# Nanobody mutations against a Planococcaceae phosphatase

The target is a protein-tyrosine-phosphatase from Planococcaceae, possibly a single domain of it. The site is a glutamate-rich surface of helices, loops and a little strand, with some lysine and hydrophobic side chains among the acids.

Target sequence: MTMSRTTYEPLIDGKVYMGGIDAIEEAYEKENIDQFFDLRGSKDELPHDKSVDASLRDGNEVEDLRDAATRMKEALEEGKTIYFHCNTGRGRTGAMAAALLMELGEVETVEEAMERAKEARDVVSIRPNFEEALQTMYPKK

Starting nanobody (VHH): EVQLVESGGGLVQTGDSLRLSCAASGSKRIFPQVAWFRQAPGKQRELVARVAFLDKTTYADFAKVRFTISRDTAKQTVYLQMSSLRPEDTAVYYCAVDLSFELYWGQGTQVTVSS

In silico complex, binder last:
């Protein structure tokens, strides 16, 4: 599982990427990333010139997911290619992928969104607090 | 900030076709989602069709066979091609776009289908 830090996958090929913190330089070179979003709950410094802080904090999951999704959607509206990550690209990264797919209209339900996130990156493992936040943001019906 | 102007509505006969257009101005951004809604007198506004970020389309059941939504991102224009129109399609048709988590609506264009 330490290997997940060094890998990344497209969520939306050519536009949206996700992965571990140690895959940033490879993604920057290969995919021409315009902006990185650092989802780690706390951090001393950002890992790249093009990084912005987009923390997903325990206990503030809904608001933080909404804020991050807003900023990512704005970047995409400007035609930017983006990359989001936590440390390993598994938990917070998976939750963010699911939220973004919902916001872009690519999926209809949280269950579908989480399934698509895991299909794109098989190490995704969304923690229960973030899954609960997603259900609050996108209730059935 | 974003202004939407619908056009192409009018009075037509049962069985006719119409093409509605919606021109967006005030932003050069890529709209993550675009849609057409309609509102008949005394009824709530209802979704007709929607286009998602990667151009996945979704249609209301009444529209699936007879209507086609499309967009031209370069021209900032959204279209609704309507075929085999029926009197129950009579409504004001509104385009809507999603930008920065706000929905922007046009003023609407009237479609009236006579027997």

Numbering is sequential along each chain. All structures and outcomes here are predicted by computation, and none is measured. Each mutant is built from and compared with the parent, the best design so far.

## 1. Positions 53 and 54

The predicted binding call for leucine in place of Phe53 and serine in place of Leu54, both in the binder's CDR2, is a gain. Leu53 keeps the ring's contacts with target Lys15 and Leu76 but lets go of Leu104. Ser54 gives up packing against target Ile12 and Glu106, and adds a hydrogen bond to Glu106. A hydroxyl plausibly suits this acidic neighbor, though neither mutation can take sole credit. This mutant becomes the parent.

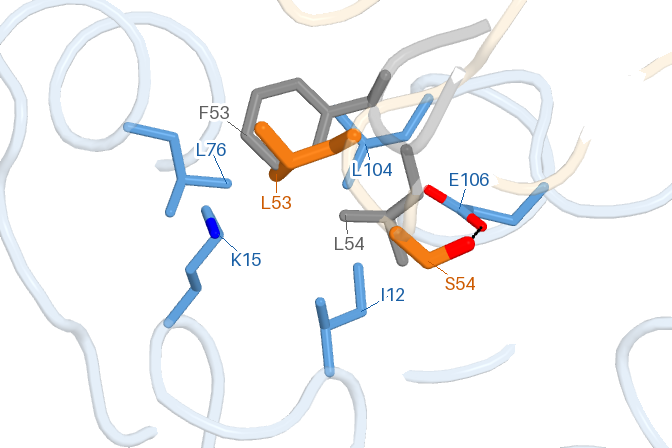
Leu53 and Ser54 near target Lys15, Leu76 and Glu106, with old side chains gray, new ones orange and target residues blue. These views use one predicted model apiece and draw its polar contacts as dashes; the discussion ignores those that don't recur across predictions.

## 2. Position 33

Introduce serine in place of Gln33, in CDR1, and what you get is a predicted decline in binding. Glutamine rests against target Leu104, whereas serine makes no lasting contact, perhaps because it is too short. Gln33 stays.

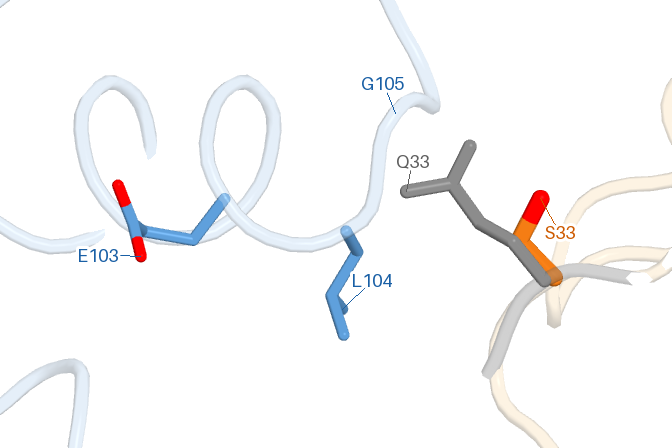
Serine in place of Gln33, with target Glu103, Leu104 and Gly105.

## 3. Positions 32 and 98

Model output for leucine in place of Pro32 (CDR1) and arginine in place of Asp98 (CDR3): essentially unaltered binding. Leucine retains proline's contacts with target Lys73, Glu77 and Leu104 and also reaches Leu76. Arginine forfeits the aspartate's salt bridge to target Lys73. The effects may cancel, or both may be small. The parent stands.

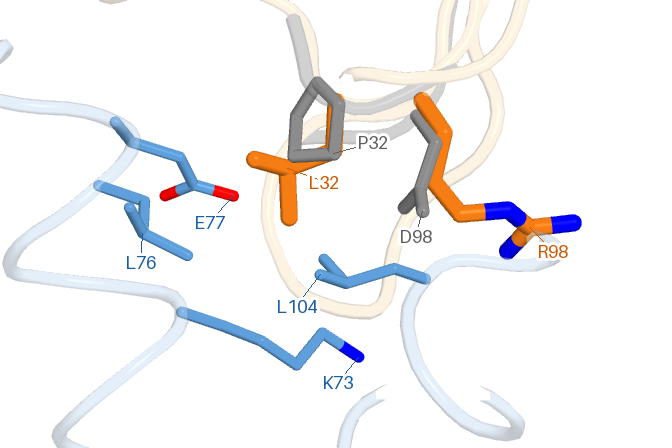
Leu32 and Arg98, with target Lys73, Leu76, Glu77 and Leu104.

## 4. Position 32

The computed outcome of leucine in place of Pro32 alone is a complex about as stable as the parent's. Leucine again reaches target Leu76, without evident benefit. This suggests that the Asp98 salt bridge lost in mutant 3 also matters little. The mutation is not kept.

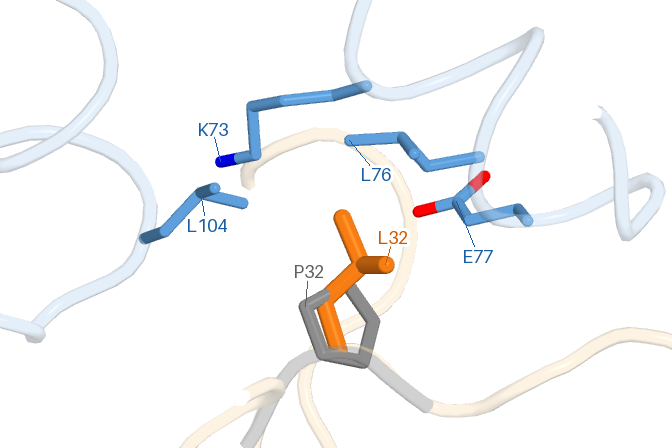
Leucine in place of Pro32, with target Lys73, Leu76, Glu77 and Leu104.

## 5. Positions 29 and 101

The predicted binding call for lysine in place of Arg29 (CDR1) and tyrosine in place of Phe101 (CDR3) is a loss. Lysine still touches target Glu77 but lacks arginine's salt bridge and hydrogen bond to it. Tyrosine stays against target Thr70 and Lys73 and adds a hydrogen bond to Glu103. Binder Arg50 also loses its hydrogen bond to target Gly105. Either mutation could be responsible, and both are dropped.

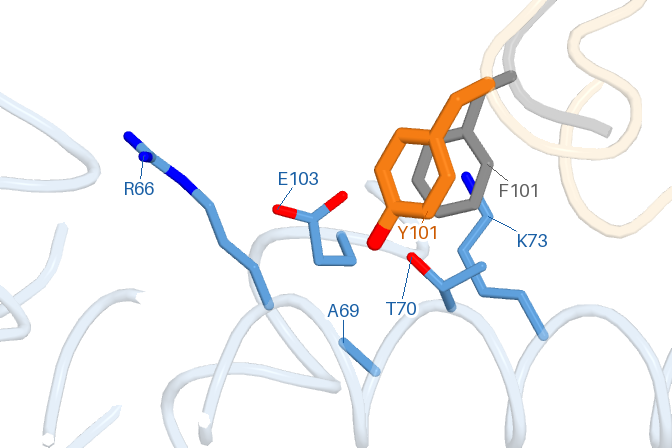
Tyrosine in place of Phe101, with target Thr70, Lys73 and Glu103.

## 6. Positions 53 and 99

Introduce glutamine in place of Leu53 and histidine in place of Leu99 (CDR3), and predicted binding declines steeply. The mutant cannot be placed reliably on the target. In the parent, Leu53 lies against target Lys15 and Leu76, and Leu99 against Glu77. More polar side chains may suit these spots poorly, but the two effects cannot be separated. Both leucines stay.

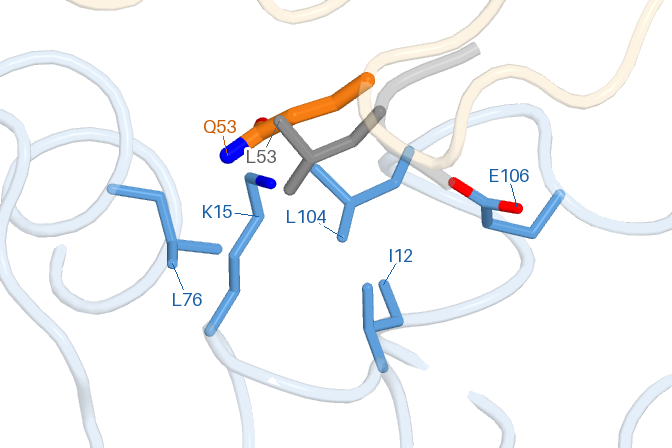
Glutamine in place of Leu53, laid onto the parent's pose near target Lys15, Leu76 and Glu106.

## 7. Position 101

Model output for threonine in place of Phe101: impaired binding. The ring lies against target Thr70 and Lys73, while threonine only grazes Thr70, and binder Pro32 loses Lys73 too. New hydrogen bonds from binder Gln33 and Ser100 apparently do not make up for the lost contact with that lysine. The parent is unchanged.

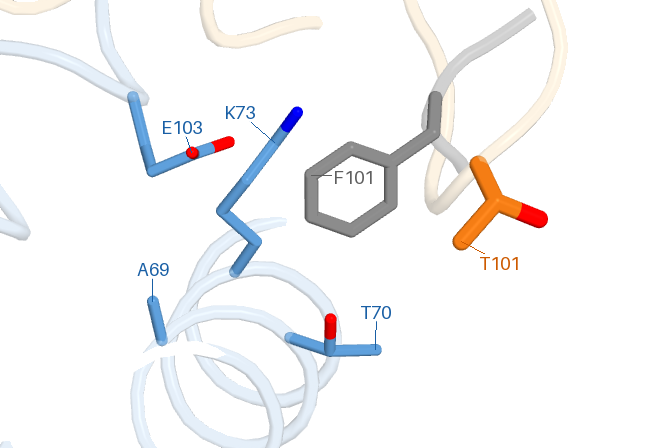
Threonine in place of Phe101, with target Thr70, Lys73 and Glu103.

## 8. Positions 32 and 101

The computed outcome of leucine in place of Pro32 and serine in place of Phe101 is a more stable complex. Leu32 touches target Lys73, Leu76, Glu77 and Leu104. Ser101 trades the ring's packing for a hydrogen bond to target Lys73, which threonine does not form. Since Leu32 alone is neutral, serine appears to make the difference, though it may need the leucine alongside. Both mutations enter the parent.

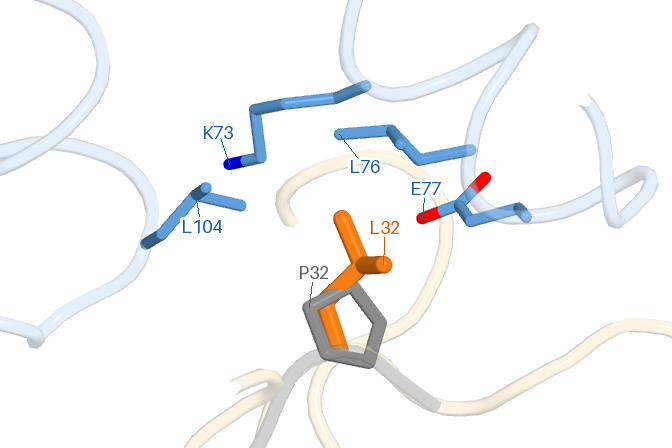
Leucine in place of Pro32, with target Lys73, Leu76, Glu77 and Leu104.

## 9. Position 53

The predicted binding call for glutamate in place of Leu53 is a large loss. No dependable pose emerges. Although target Lys15 offers a positive charge, an acid here would also sit by hydrophobic Leu76 and acidic Glu106, probably paying for both lost water and repulsion. Leu53 stays.

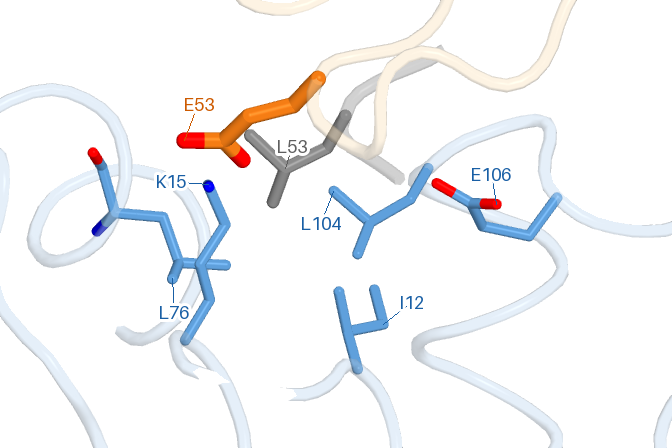
Glutamate in place of Leu53, laid onto the parent's pose near target Lys15, Leu76 and Glu106.

## 10. Positions 29 and 33

Introduce lysine in place of Arg29 and methionine in place of Gln33, and there is no real shift in predicted binding. Lysine loses the salt bridge to target Glu77. Methionine makes no lasting contact, while binder Leu53 picks up target Leu104. Serine at 33 also loses contact yet fares worse, so that loss alone does not explain mutant 2. Neither mutation is kept.

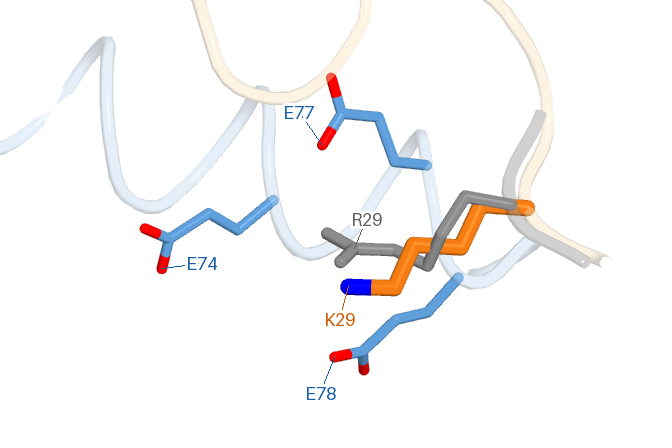
Lysine in place of Arg29, with target Glu74, Glu77 and Glu78.

## 11. Positions 30 and 54

Model output for methionine in place of Ile30 (CDR1) and lysine in place of Ser54: severely impaired binding. Methionine preserves the packing and backbone hydrogen bond with target Glu77. Lysine touches target Ile12 but loses serine's hydrogen bonds to Glu106, and neighboring Leu53 leaves target Lys15 and Leu76. The contacts point to a disturbed CDR2, although the lysine is not tested alone. The parent stands.

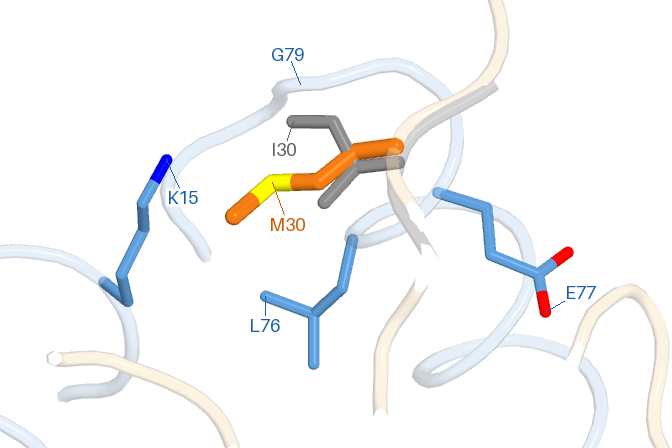
Methionine in place of Ile30, with target Leu76, Glu77 and Gly79.

## 12. Positions 29 and 56

The computed outcome of threonine in place of Arg29 and arginine in place of Lys56 (CDR2) is a less stable complex. Threonine exchanges the packing and salt bridge at target Glu77 for a hydrogen bond to its backbone. Arg56 keeps the hydrogen bond to the target's Glu106 backbone but sits close to positively charged target Arg116. Lost packing or repulsion could each contribute. Both mutations are dropped.

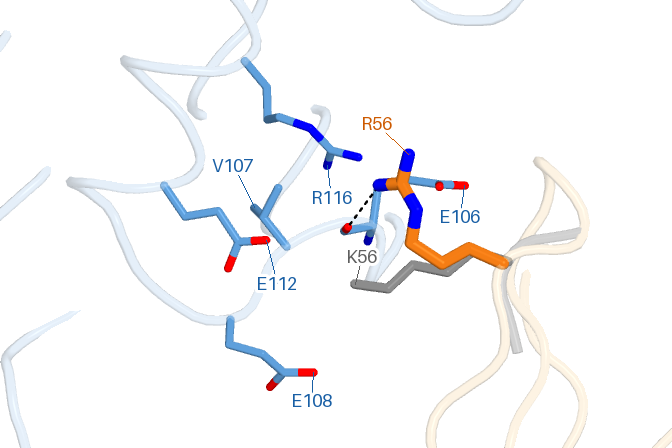
Arginine in place of Lys56, with target Glu106, Glu112 and Arg116.

## 13. Positions 32 and 50

The predicted binding call for aspartate in place of both Leu32 and Arg50 (CDR2) is a large loss. The complex has no trustworthy pose. In the parent, Leu32 touches target Leu76, Glu77 and Leu104, and Arg50 forms a salt bridge with target Glu108. Each aspartate would face a glutamate, so repulsion is a likely cause. Neither is kept.

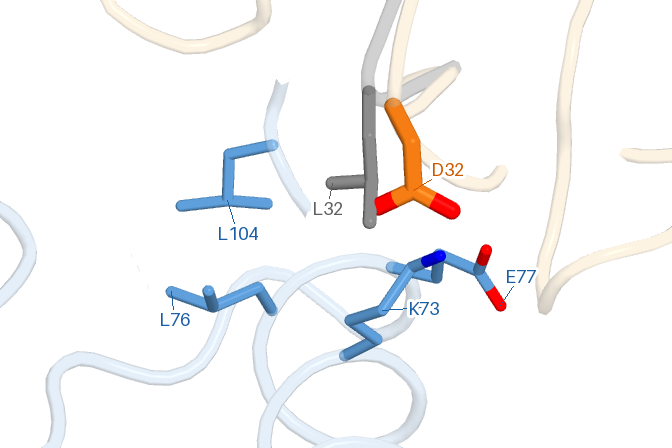
Aspartate in place of Leu32, laid onto the parent's pose near target Lys73, Leu76, Glu77 and Leu104.

## 14. Position 58

Introduce phenylalanine in place of Thr58, in CDR2, and predicted binding improves. Threonine only brushes target Glu108, whereas the ring lies against both Glu106 and Glu108, presumably along their nonpolar stems. Binder Arg50 and Ala52 gain packing against target Gly105 and Glu106, respectively, and binder Lys56 gains a salt bridge to target Glu112. The ring seems to seat CDR2 more snugly. This mutant becomes the parent.

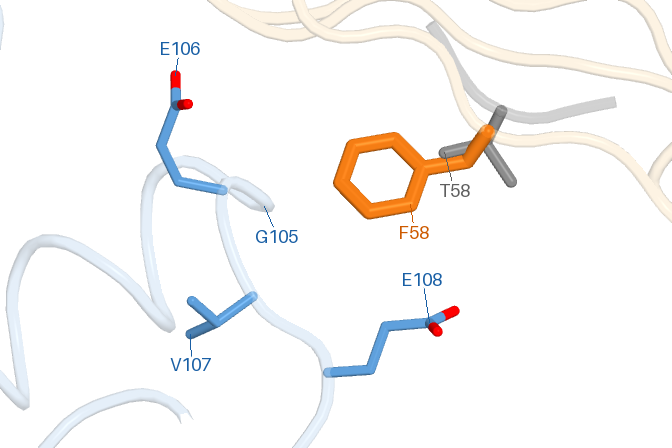
Phenylalanine in place of Thr58, with target Gly105, Glu106 and Glu108.

## 15. Positions 29 and 53

Model output for lysine in place of Arg29 and isoleucine in place of Leu53: binding much as before. Lysine loses the salt bridges to target Glu77 and Glu78. Isoleucine keeps target Lys15 and the backbone hydrogen bond to Glu106 but misses Leu76. Keeping a hydrophobic side chain at 53 may matter more than that particular contact. The parent stands.

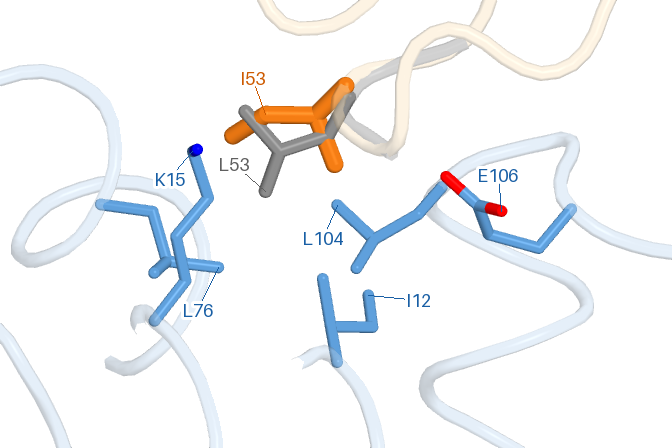
Isoleucine in place of Leu53, with target Lys15, Leu76 and Glu106.

## 16. Positions 50 and 58

The computed outcome of asparagine in place of Arg50 and histidine in place of Phe58 is a strongly destabilized complex. Asparagine loses arginine's hold on target Gly105 and Glu108, and histidine only skims Glu108. Losing both grips on this loop probably explains the drop, though their shares are unknown. Neither mutation is kept.

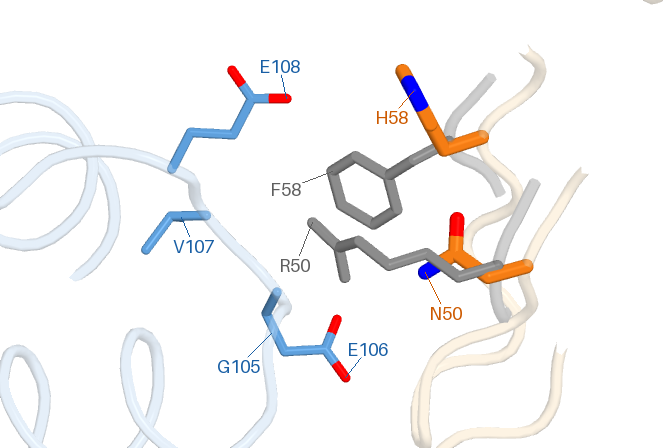
Asn50 and His58, with target Gly105, Glu106 and Glu108.

## The final design

Mutant 14 is the best overall, with a confidently modelled interface and far better predicted binding than the start. It carries Leu32, Leu53, Ser54, Phe58 and Ser101.

Final sequence: EVQLVESGGGLVQTGDSLRLSCAASGSKRIFLQVAWFRQAPGKQRELVARVALSDKTFYADFAKVRFTISRDTAKQTVYLQMSSLRPEDTAVYYCAVDLSSELYWGQGTQVTVSS

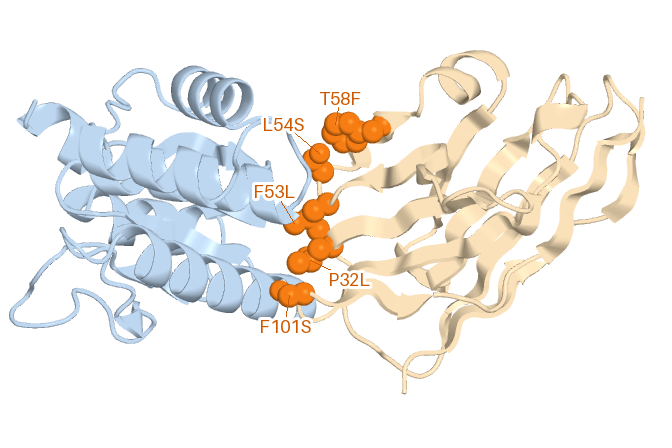
The final complex, with the target pale blue, the binder pale orange and side chains that differ from the start as orange spheres.

## What this target wants

The predictions favor a CDR2 fitted closely to the target's loop from Gly105 to Glu108. On the binder, that means arginine at 50 to pair with target Glu108, a small hydroxyl at 54 for Glu106, and phenylalanine at 58 across both glutamates. Position 53 favors an aliphatic side chain beside target Lys15 and Leu76.

Along the target helix bearing Lys73 and Glu77, the favored pairing is binder Leu32 with Ser101, which hydrogen-bonds to Lys73. Binder Ile30, Leu99 and Ser100 hold target Glu77. The salt bridges from binder Arg29 and Asp98 appear dispensable.

The predictions argue against glutamate at binder position 53, serine at 33 and threonine at 101. With less certainty, since these come only in pairs, they also disfavor acids at 32 and 50, lysine at 54, and polar replacements for Leu53, Phe58 or Arg50.